The binder covered a stretch of helices, strands and loops on a LysM domain-containing protein from Acidobacteriota, where charged and polar side chains lay among nonpolar ones. The binder itself was a 78-residue minibinder that met this surface with two helices.

Target sequence: MADLATLQQKYEPVLKAIDRFSPEGAALQDVSLEGDKLHVKATLPSQVCLNFVWDQIKKVDATYADLHHELVNTGGDTQPYTVKPGDMLSKVAQHFYGDGNLYPLIVKANSLANPDALKAGEKLTIPVKS

Starting binder sequence: LLEFVRRLKQIIIFFIPKVQRKIRNAQEQLEEIAAEDDPDEDEAEEIFEELQRYERILRIAQRILRFLNRLRAYLQSQ

The predicted pose of the binder on its target:
Amino acid sequence: MADLATLQQKYEPVLKAIDRFSPEGAALQDVSLEGDKLHVKATLPSQVCLNFVWDQIKKVDATYADLHHELVNTGGDTQPYTVKPGDMLSKVAQHFYGDGNLYPLIVKANSLANPDALKAGEKLTIPVKS
Amino acid sequence: LLEFVRRLKQIIIFFIPKVQRKIRNAQEQLEEIAAEDDPDEDEAEEIFEELQRYERILRIAQRILRFLNRLRAYLQSQ
Repeated sequence: MADLATLQQKYEPVLKAIDRFSPEGAALQDVSLEGDKLHVKATLPSQVCLNFVWDQIKKVDATYADLHHELVNTGGDTQPYTVKPGDMLSKVAQHFYGDGNLYPLIVKANSLANPDALKAGEKLTIPVKS
Repeated sequence: LLEFVRRLKQIIIFFIPKVQRKIRNAQEQLEEIAAEDDPDEDEAEEIFEELQRYERILRIAQRILRFLNRLRAYLQSQ
């Protein structure tokens, strides 16, 4: 018989992934025991962020038979991002995709002439990966 | 103790969106400054520092909320 503490520990990477996108507007709304399943209710600000969380679910347990996930996209497919001083596209890609090598997707989506010269305050569109 | 945890969780849950709105507002100000013909770098730096402060506050609130969720789970198992 599963209990809440055990299931929360098992799915902690999923809960952390939701919190990862809190600056972008993600909100964890409920974590509770529902029968023998963990119920996780959250809103994500884009399909980009939701896909990341979904990938974490599958990494934890590909069957996710003991998880009732209720993940709602409250925005569009792409994720807006405001460049900060010192940002690197590879680190931005690592944040949104879990893989910094995917930064060329961001270059293409924004028609960036010089990926190494990001301007602080510049608005980027983070596309859904392939 | 469960009631105290529940009340504190509610406070944190209602607080987080307010911080997120401050972050979005700071981001919009930075975008507006960056779009100007002659951007005011000192103003942008002040707003960026404010943004960093709100992001740190948000991280702390999220850690507290995760801790409260674990504490609630433990207390319910007693």

All structures and outcomes were computed rather than measured, with each effect coming from a comparison of predicted interfaces. Every candidate was made by mutating the working design, meaning the best binder so far, and was judged against it.

## Candidate 1: position 70

The first mutation was arginine 70 to phenylalanine, in the binder's second helix, where the arginine only grazed target Gln8 and Glu12. It was predicted to hurt binding and was set aside.

The ring lay against target Ala5 and Gln8. Binder Arg66 and Arg72 gained salt bridges to target Glu12 and Asp30, while binder Ala73 lost touch with target Ala5. In this setting the ring probably found too little nonpolar surface to repay the swap.

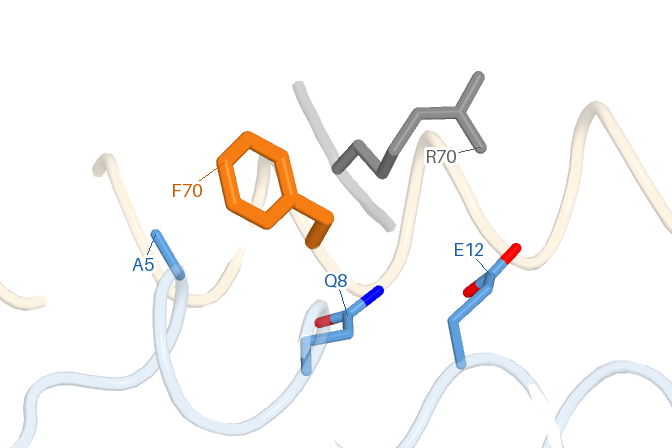
Arginine 70 to phenylalanine beside target Ala5, Gln8 and Glu12, with the old side chain gray, the new one orange and target residues blue. The close-ups each come from a single predicted structure, whose polar contacts are dashed; only those that persist from model to model count as bonds in the text.

## Candidate 2: position 34

Alanine 34 to asparagine changed a first-helix residue that rested on target Gly121. Set against the working design, the variant's predicted binding was far inferior.

No reliable bound arrangement emerged. A larger, polar side chain may have been hard to seat against the target's backbone in this particular binder.

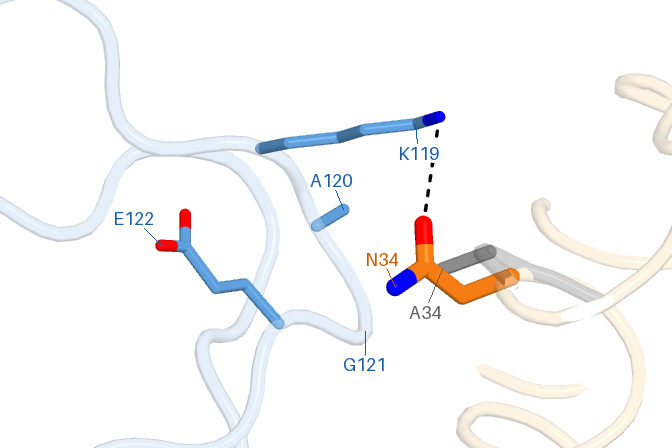
Alanine 34 to asparagine near target Lys119, Ala120, Gly121 and Glu122.

## Candidate 3: positions 34, 62 and 74

This candidate combined alanine 34 to asparagine, glutamine 62 to asparagine and tyrosine 74 to alanine. Ala34 had touched target Gly121, Gln62 had lain against target Asp19 and hydrogen-bonded to Ser22, and Tyr74 had no consistent partner. In summary, the prediction was a large setback.

The complex could not be modelled with confidence. Shortening residue 62 may have cost a hydrogen bond, but the mutation at 34 had been enough to do similar damage alone.

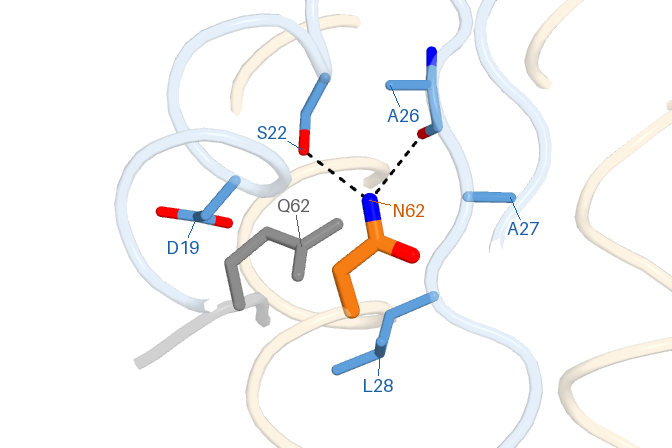
Glutamine 62 to asparagine near target Asp19, Ser22 and Leu28.

## Candidate 4: position 48

Phenylalanine 48 to tyrosine added a hydroxyl to a second-helix ring that sat on target Lys84 and Pro85. The variant and the working design were predicted to bind about equally, so the phenylalanine stayed.

Tyrosine kept the same partners, and binder Leu51 also reached target Lys84. The hydroxyl apparently had little to add.

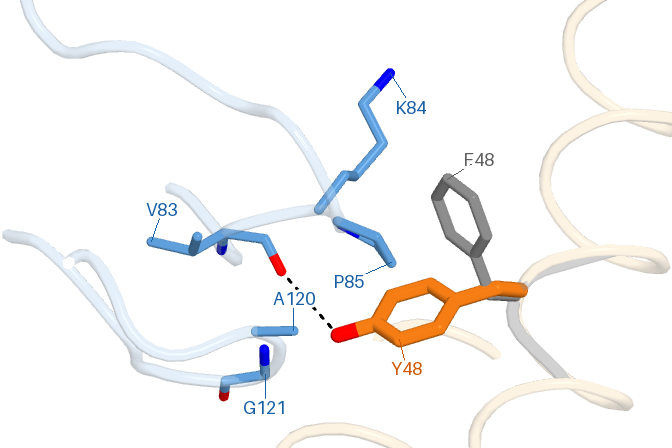
Phenylalanine 48 to tyrosine beside target Lys84 and Pro85.

## Candidate 5: position 20

Next came glutamine 20 to glutamate, in the first helix. Gln20 had hydrogen-bonded to the backbone of target Ser22 and Ala26 and to the Ser22 side chain, while resting on Gly25. The variant's predicted affinity decreased sharply.

Its placement on the target was uncertain. Glutamine both donates and accepts hydrogen bonds, whereas charged glutamate only accepts, so the site probably needed the amide's donor.

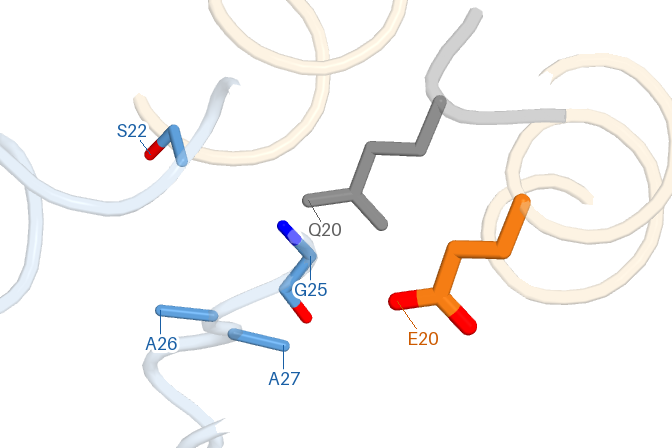
Glutamine 20 to glutamate near target Ser22, Gly25 and Ala26.

## Candidate 6: position 30

Consider leucine 30 to asparagine, at a first-helix position that only brushed target Thr82 and Gly121. The mutation was predicted to hurt binding badly.

No dependable complex was found, which such faint contacts do not explain. Asparagine favors helices less than leucine does, so the binder's own structure may have suffered.

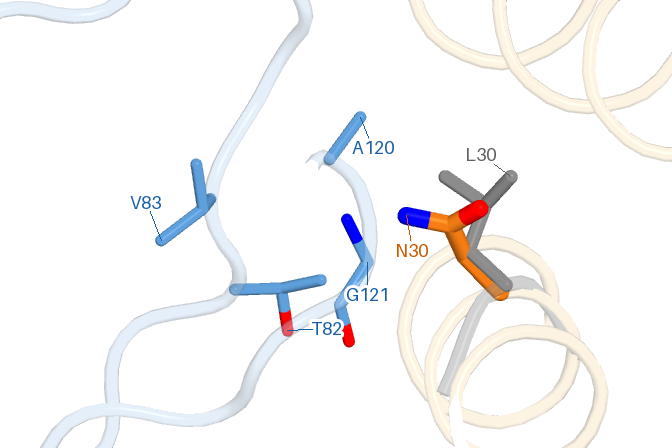
Leucine 30 to asparagine, overlaid on the working design's pose, near target Thr82 and Gly121.

## Candidate 7: positions 31, 69 and 76

Here the mutations were glutamate 31 to glycine, asparagine 69 to lysine and glutamine 76 to threonine. Glu31 had hydrogen-bonded to target Thr82 and leaned on Lys123, Asn69 had made a backbone hydrogen bond with target Gln8, and Gln76 had skimmed target Leu4. Beside the working design, the variant's computed binding was much poorer.

The model gave no trustworthy arrangement. Glycine removes the side chain and tends to loosen a helix, making it a plausible cause, though none of these mutations was tested alone.

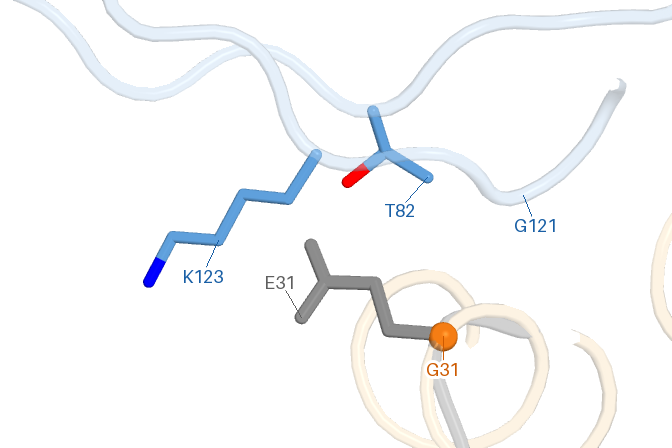
Glutamate 31 to glycine, overlaid on the working design's pose, near target Thr82, Gly121 and Lys123.

## Candidate 8: position 34

Alanine 34 to serine added a hydroxyl to the methyl group that touched target Gly121. The predicted result was a severe setback.

The binder had no well-defined placement. As with asparagine, the starting binder seemed to tolerate a polar group here poorly, even a small one.

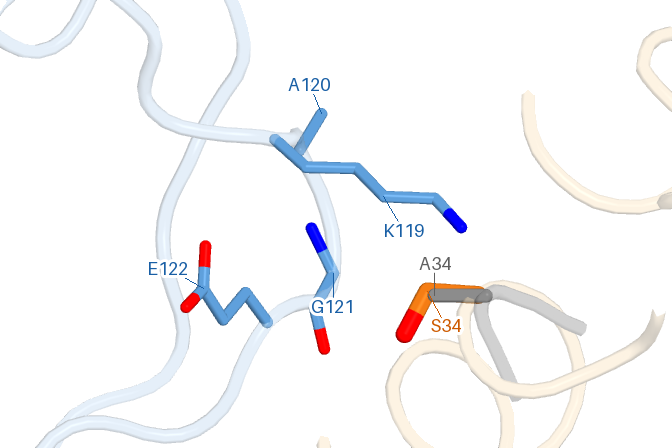
Alanine 34 to serine near target Lys119, Ala120, Gly121 and Glu122.

## Candidate 9: position 31

Glutamate 31 to aspartate shortened the side chain that met target Thr82 and Lys123 while keeping its charge. Compared with the working design, the variant was expected to bind far more weakly.

No convincing complex resulted. Charge alone evidently did not suffice, and glutamate's extra carbon was probably needed to reach target Thr82.

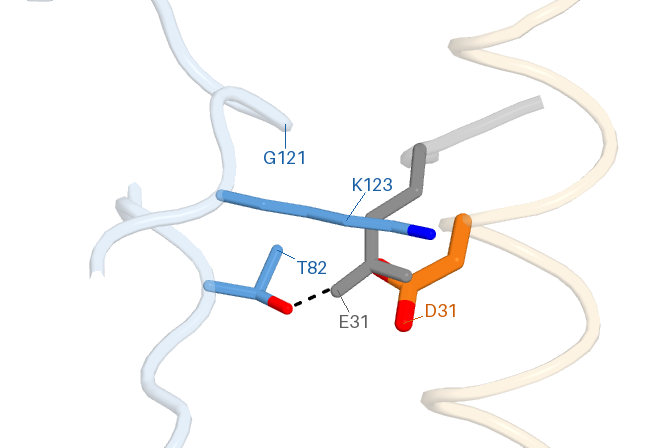
Glutamate 31 to aspartate near target Thr82, Gly121 and Lys123.

## Candidate 10: position 20

Glutamine 20 to tyrosine put an aromatic ring in place of the amide bonded to target Ser22 and Ala26. Predicted affinity fell steeply.

The model could not place the binder reliably. A bulky, rigid ring with a single hydroxyl was unlikely to reproduce the amide's hydrogen bonds so close to the target's backbone.

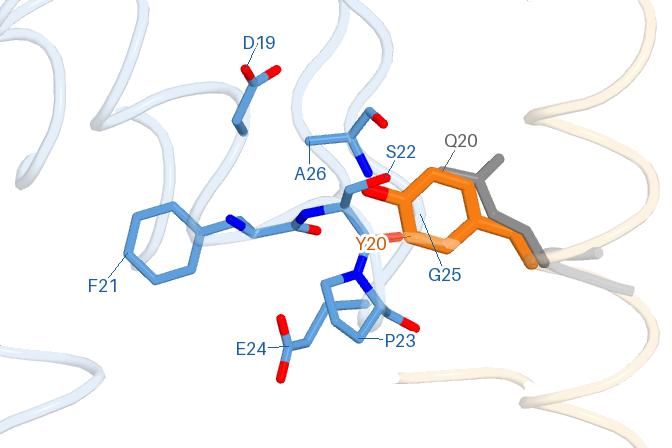
Glutamine 20 to tyrosine, overlaid on the working design's pose, near target Ser22, Gly25 and Ala26.

## Candidate 11: position 20

Now take glutamine 20 to serine, a small polar replacement for the residue that engaged target Ser22, Gly25 and Ala26. It greatly hurt binding in the prediction.

The bound arrangement was again unresolved. Serine can donate and accept hydrogen bonds but was probably too short. Together, the three replacements suggested that both glutamine's length and its amide mattered.

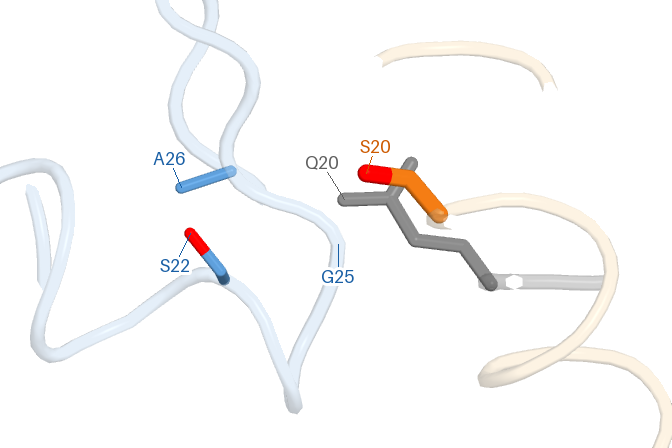
Glutamine 20 to serine near target Ser22, Gly25 and Ala26.

## Candidate 12: positions 13, 34 and 69

This candidate joined isoleucine 13 to lysine, alanine 34 to asparagine and asparagine 69 to leucine. Ile13, in the first helix, had no regular partner, Ala34 had rested on target Gly121, and Asn69 had its backbone hydrogen bond with target Gln8. Set against the working design, its predicted binding was far superior, and all three mutations were carried forward.

Lys13 reached target Gln29 and hydrogen-bonded to its backbone, Asn34 sat on target Gly121, and Leu69 met target Val31. Binder Leu51, Arg66 and Arg70 gained contacts with target Lys84, Glu12 and Gln8, respectively. Binder Glu55 lost its salt bridge to target Lys84, and binder Ala73 left target Ala5.

The new hydrogen bond and nonpolar contact may have secured the binder along the target's strand, though neither was isolated. Asn34 had been very costly alone, so its effect apparently depended on the surrounding sequence.

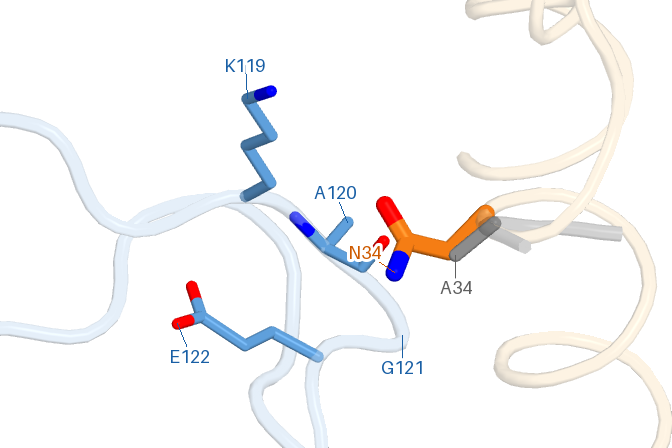
Alanine 34 to asparagine beside target Lys119, Ala120, Gly121 and Glu122.

## Candidate 13: position 70

Arginine 70 to phenylalanine was tried in the updated working design, where the arginine lay on target Gln8 and formed a salt bridge with Glu12. The prediction came out as a clear improvement, and the mutation was kept.

This time the ring nestled among target Leu4, Gln8, Leu15, Val31 and Leu38. Binder Arg66 and Leu69 both gained contact with target Leu28, while Arg66 gave up its salt bridge to target Glu12. Burying the ring in this largely hydrophobic pocket probably outweighed the lost charge pairs. The preceding mutations, perhaps neighboring Leu69, seemed to have opened the way to a site that the ring had missed in candidate 1.

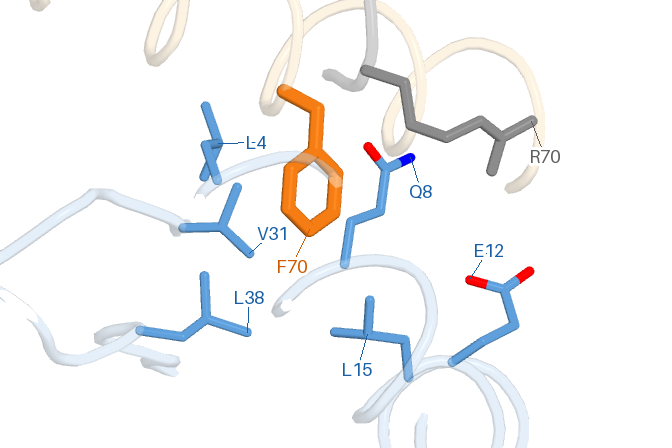
Arginine 70 to phenylalanine among target Leu4, Gln8, Glu12, Leu15, Val31 and Leu38.

## Candidate 14: positions 27, 48 and 65

The mutations were glutamine 27 to histidine, phenylalanine 48 to isoleucine and leucine 65 to lysine. Gln27, in the first helix, had touched target Thr82, Phe48 had covered target Lys84 and Pro85, and Leu65, in the second helix, had grazed target Leu28. The variant was predicted to bind more weakly than the working design and was dropped.

His27 kept target Thr82 and hydrogen-bonded to Lys84, Ile48 retained only target Pro85, and Lys65 lay on target Leu28 and bonded to its backbone. Reduced packing at 48 may have contributed, but the contacts did not single out a cause. Extra hydrogen bonds did not guarantee a gain.

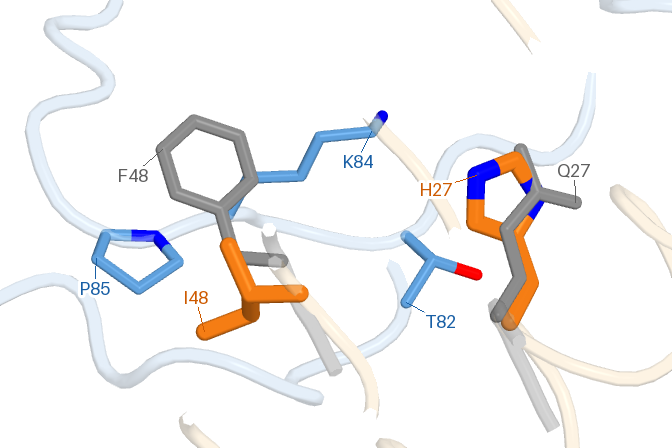
Glutamine 27 to histidine and phenylalanine 48 to isoleucine near target Thr82, Lys84 and Pro85.

## Candidate 15: position 27

Glutamine 27 to asparagine shortened the amide side chain resting on target Thr82. Predicted affinity was roughly maintained, and the glutamine stayed.

Asn27 still touched target Thr82 and added a hydrogen bond to Lys84. Such a bond may be worth little when it merely replaces bonds to water.

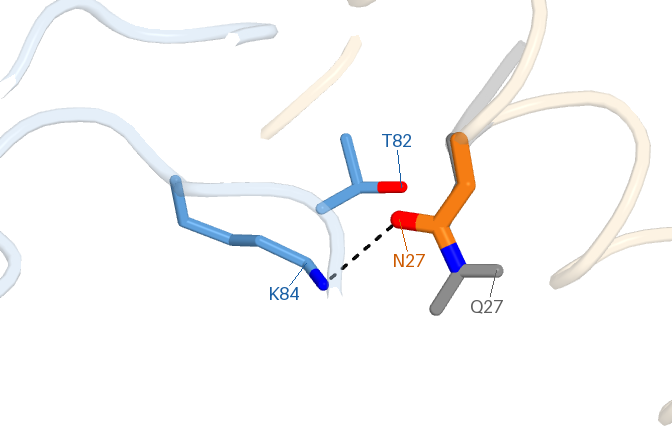
Glutamine 27 to asparagine beside target Thr82 and Lys84.

## Candidate 16: positions 27, 58 and 66

Consider glutamine 27 to alanine, leucine 58 to serine and arginine 66 to glutamine together. Gln27 had touched target Thr82. In the second helix, Leu58 had covered target Ser22 and Pro23, and Arg66 had lain on target Leu28 and formed a salt bridge with Asp19. The combination hurt predicted binding and was not kept.

Ala27 still met target Thr82, Ser58 hydrogen-bonded to target Ser22, and Gln66 lay on target Leu15 and Leu28. Binder Glu55 moved onto target Pro23, and binder Arg63 took over the salt bridge to target Asp19. Binder Gln62 left Asp19 and bonded to the backbone of target Ala26, while binder Gln20 lost its bond to the target's Ser22 side chain. This rearranged network may have been a poor trade for leucine's packing and the original polar contacts, though no single mutation could be blamed.

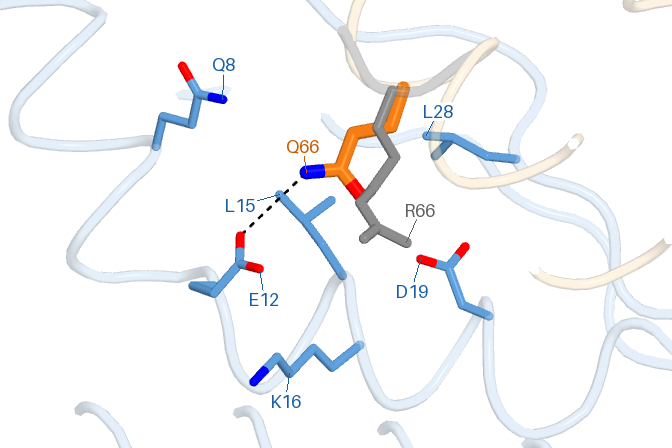
Arginine 66 to glutamine near target Leu15, Asp19 and Leu28.

## Candidate 17: position 48

Phenylalanine 48 to glutamate replaced the ring on target Lys84 and Pro85 with an acidic side chain. Its computed binding was about level with the working design's, so it was not adopted.

Glu48 kept both partners, binder Leu30 gained contact with target Lys84, and binder Glu55 regained its salt bridge to that lysine. The position apparently did not require a ring, although these neighboring contacts may have compensated.

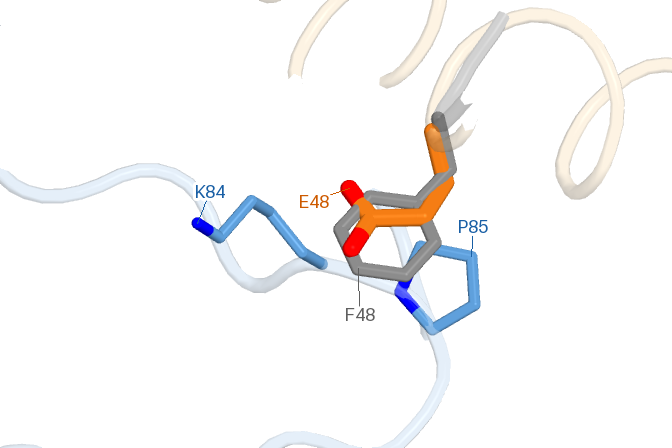
Phenylalanine 48 to glutamate beside target Lys84 and Pro85.

## Candidate 18: positions 31, 62 and 69

This candidate carried glutamate 31 to lysine, glutamine 62 to asparagine and leucine 69 to valine. Glu31 had engaged target Thr82 and Lys123, Gln62 target Asp19 and Ser22, and Leu69 target Leu28, Asp30 and Val31. The predicted outcome was a major setback.

No credible complex was obtained. Lys31 would bring a positive charge near target Lys123, and the shorter residues at 62 and 69 might fall short of their partners, but these effects could not be separated.

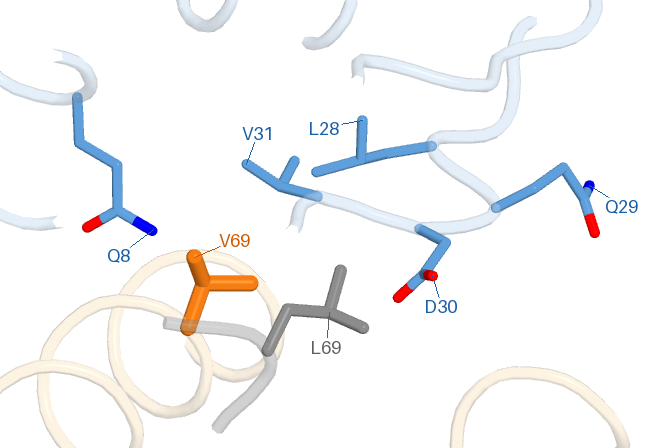
Leucine 69 to valine near target Leu28, Asp30 and Val31.

## What the target wanted

The best design overall was candidate 13, which carried Lys13, Asn34, Leu69 and Phe70. It had a confidently modelled interface and was predicted to bind far better than the starting binder.

Final binder sequence: LLEFVRRLKQIIKFFIPKVQRKIRNAQEQLEEINAEDDPDEDEAEEIFEELQRYERILRIAQRILRFLLFLRAYLQSQ

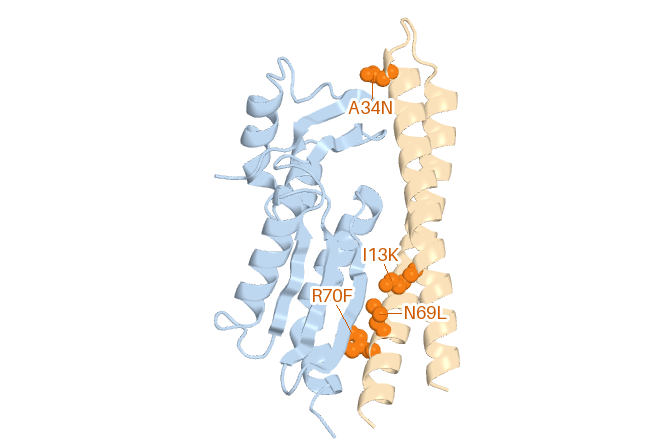
The final complex, with the target pale blue, the binder pale orange and the side chains that differ from the start as orange spheres.

In the binder's first helix, the predictions favored Gln20, with its long, neutral amide at target Ser22 and Ala26, and Glu31, with its full-length acidic side chain at target Thr82 and Lys123. Leu30 was also worth keeping despite its faint contacts. Lys13, reaching the backbone of target Gln29, was supported only together with Asn34 and Leu69.

In the second helix, they favored hydrophobic residues at 69 and 70, with leucine on target Leu28 and Val31 and phenylalanine in the pocket formed with target Leu4, Leu15 and Leu38. The ring paid off only after the mutations at 13, 34 and 69. Binder Leu58, Gln62 and Arg66 covered target Asp19, Ser22 and Pro23, and Arg72 paired with target Asp30, though none was tested alone. Positions 27 and 48 allowed some variation without gain.

The predictions argued against replacing Gln20, shortening Glu31, or putting a polar residue at 30 or, on its own, at 34. They also warned against adding hydrogen bonds at the expense of packing, and against assuming that a mutation would act the same way in a different binder sequence.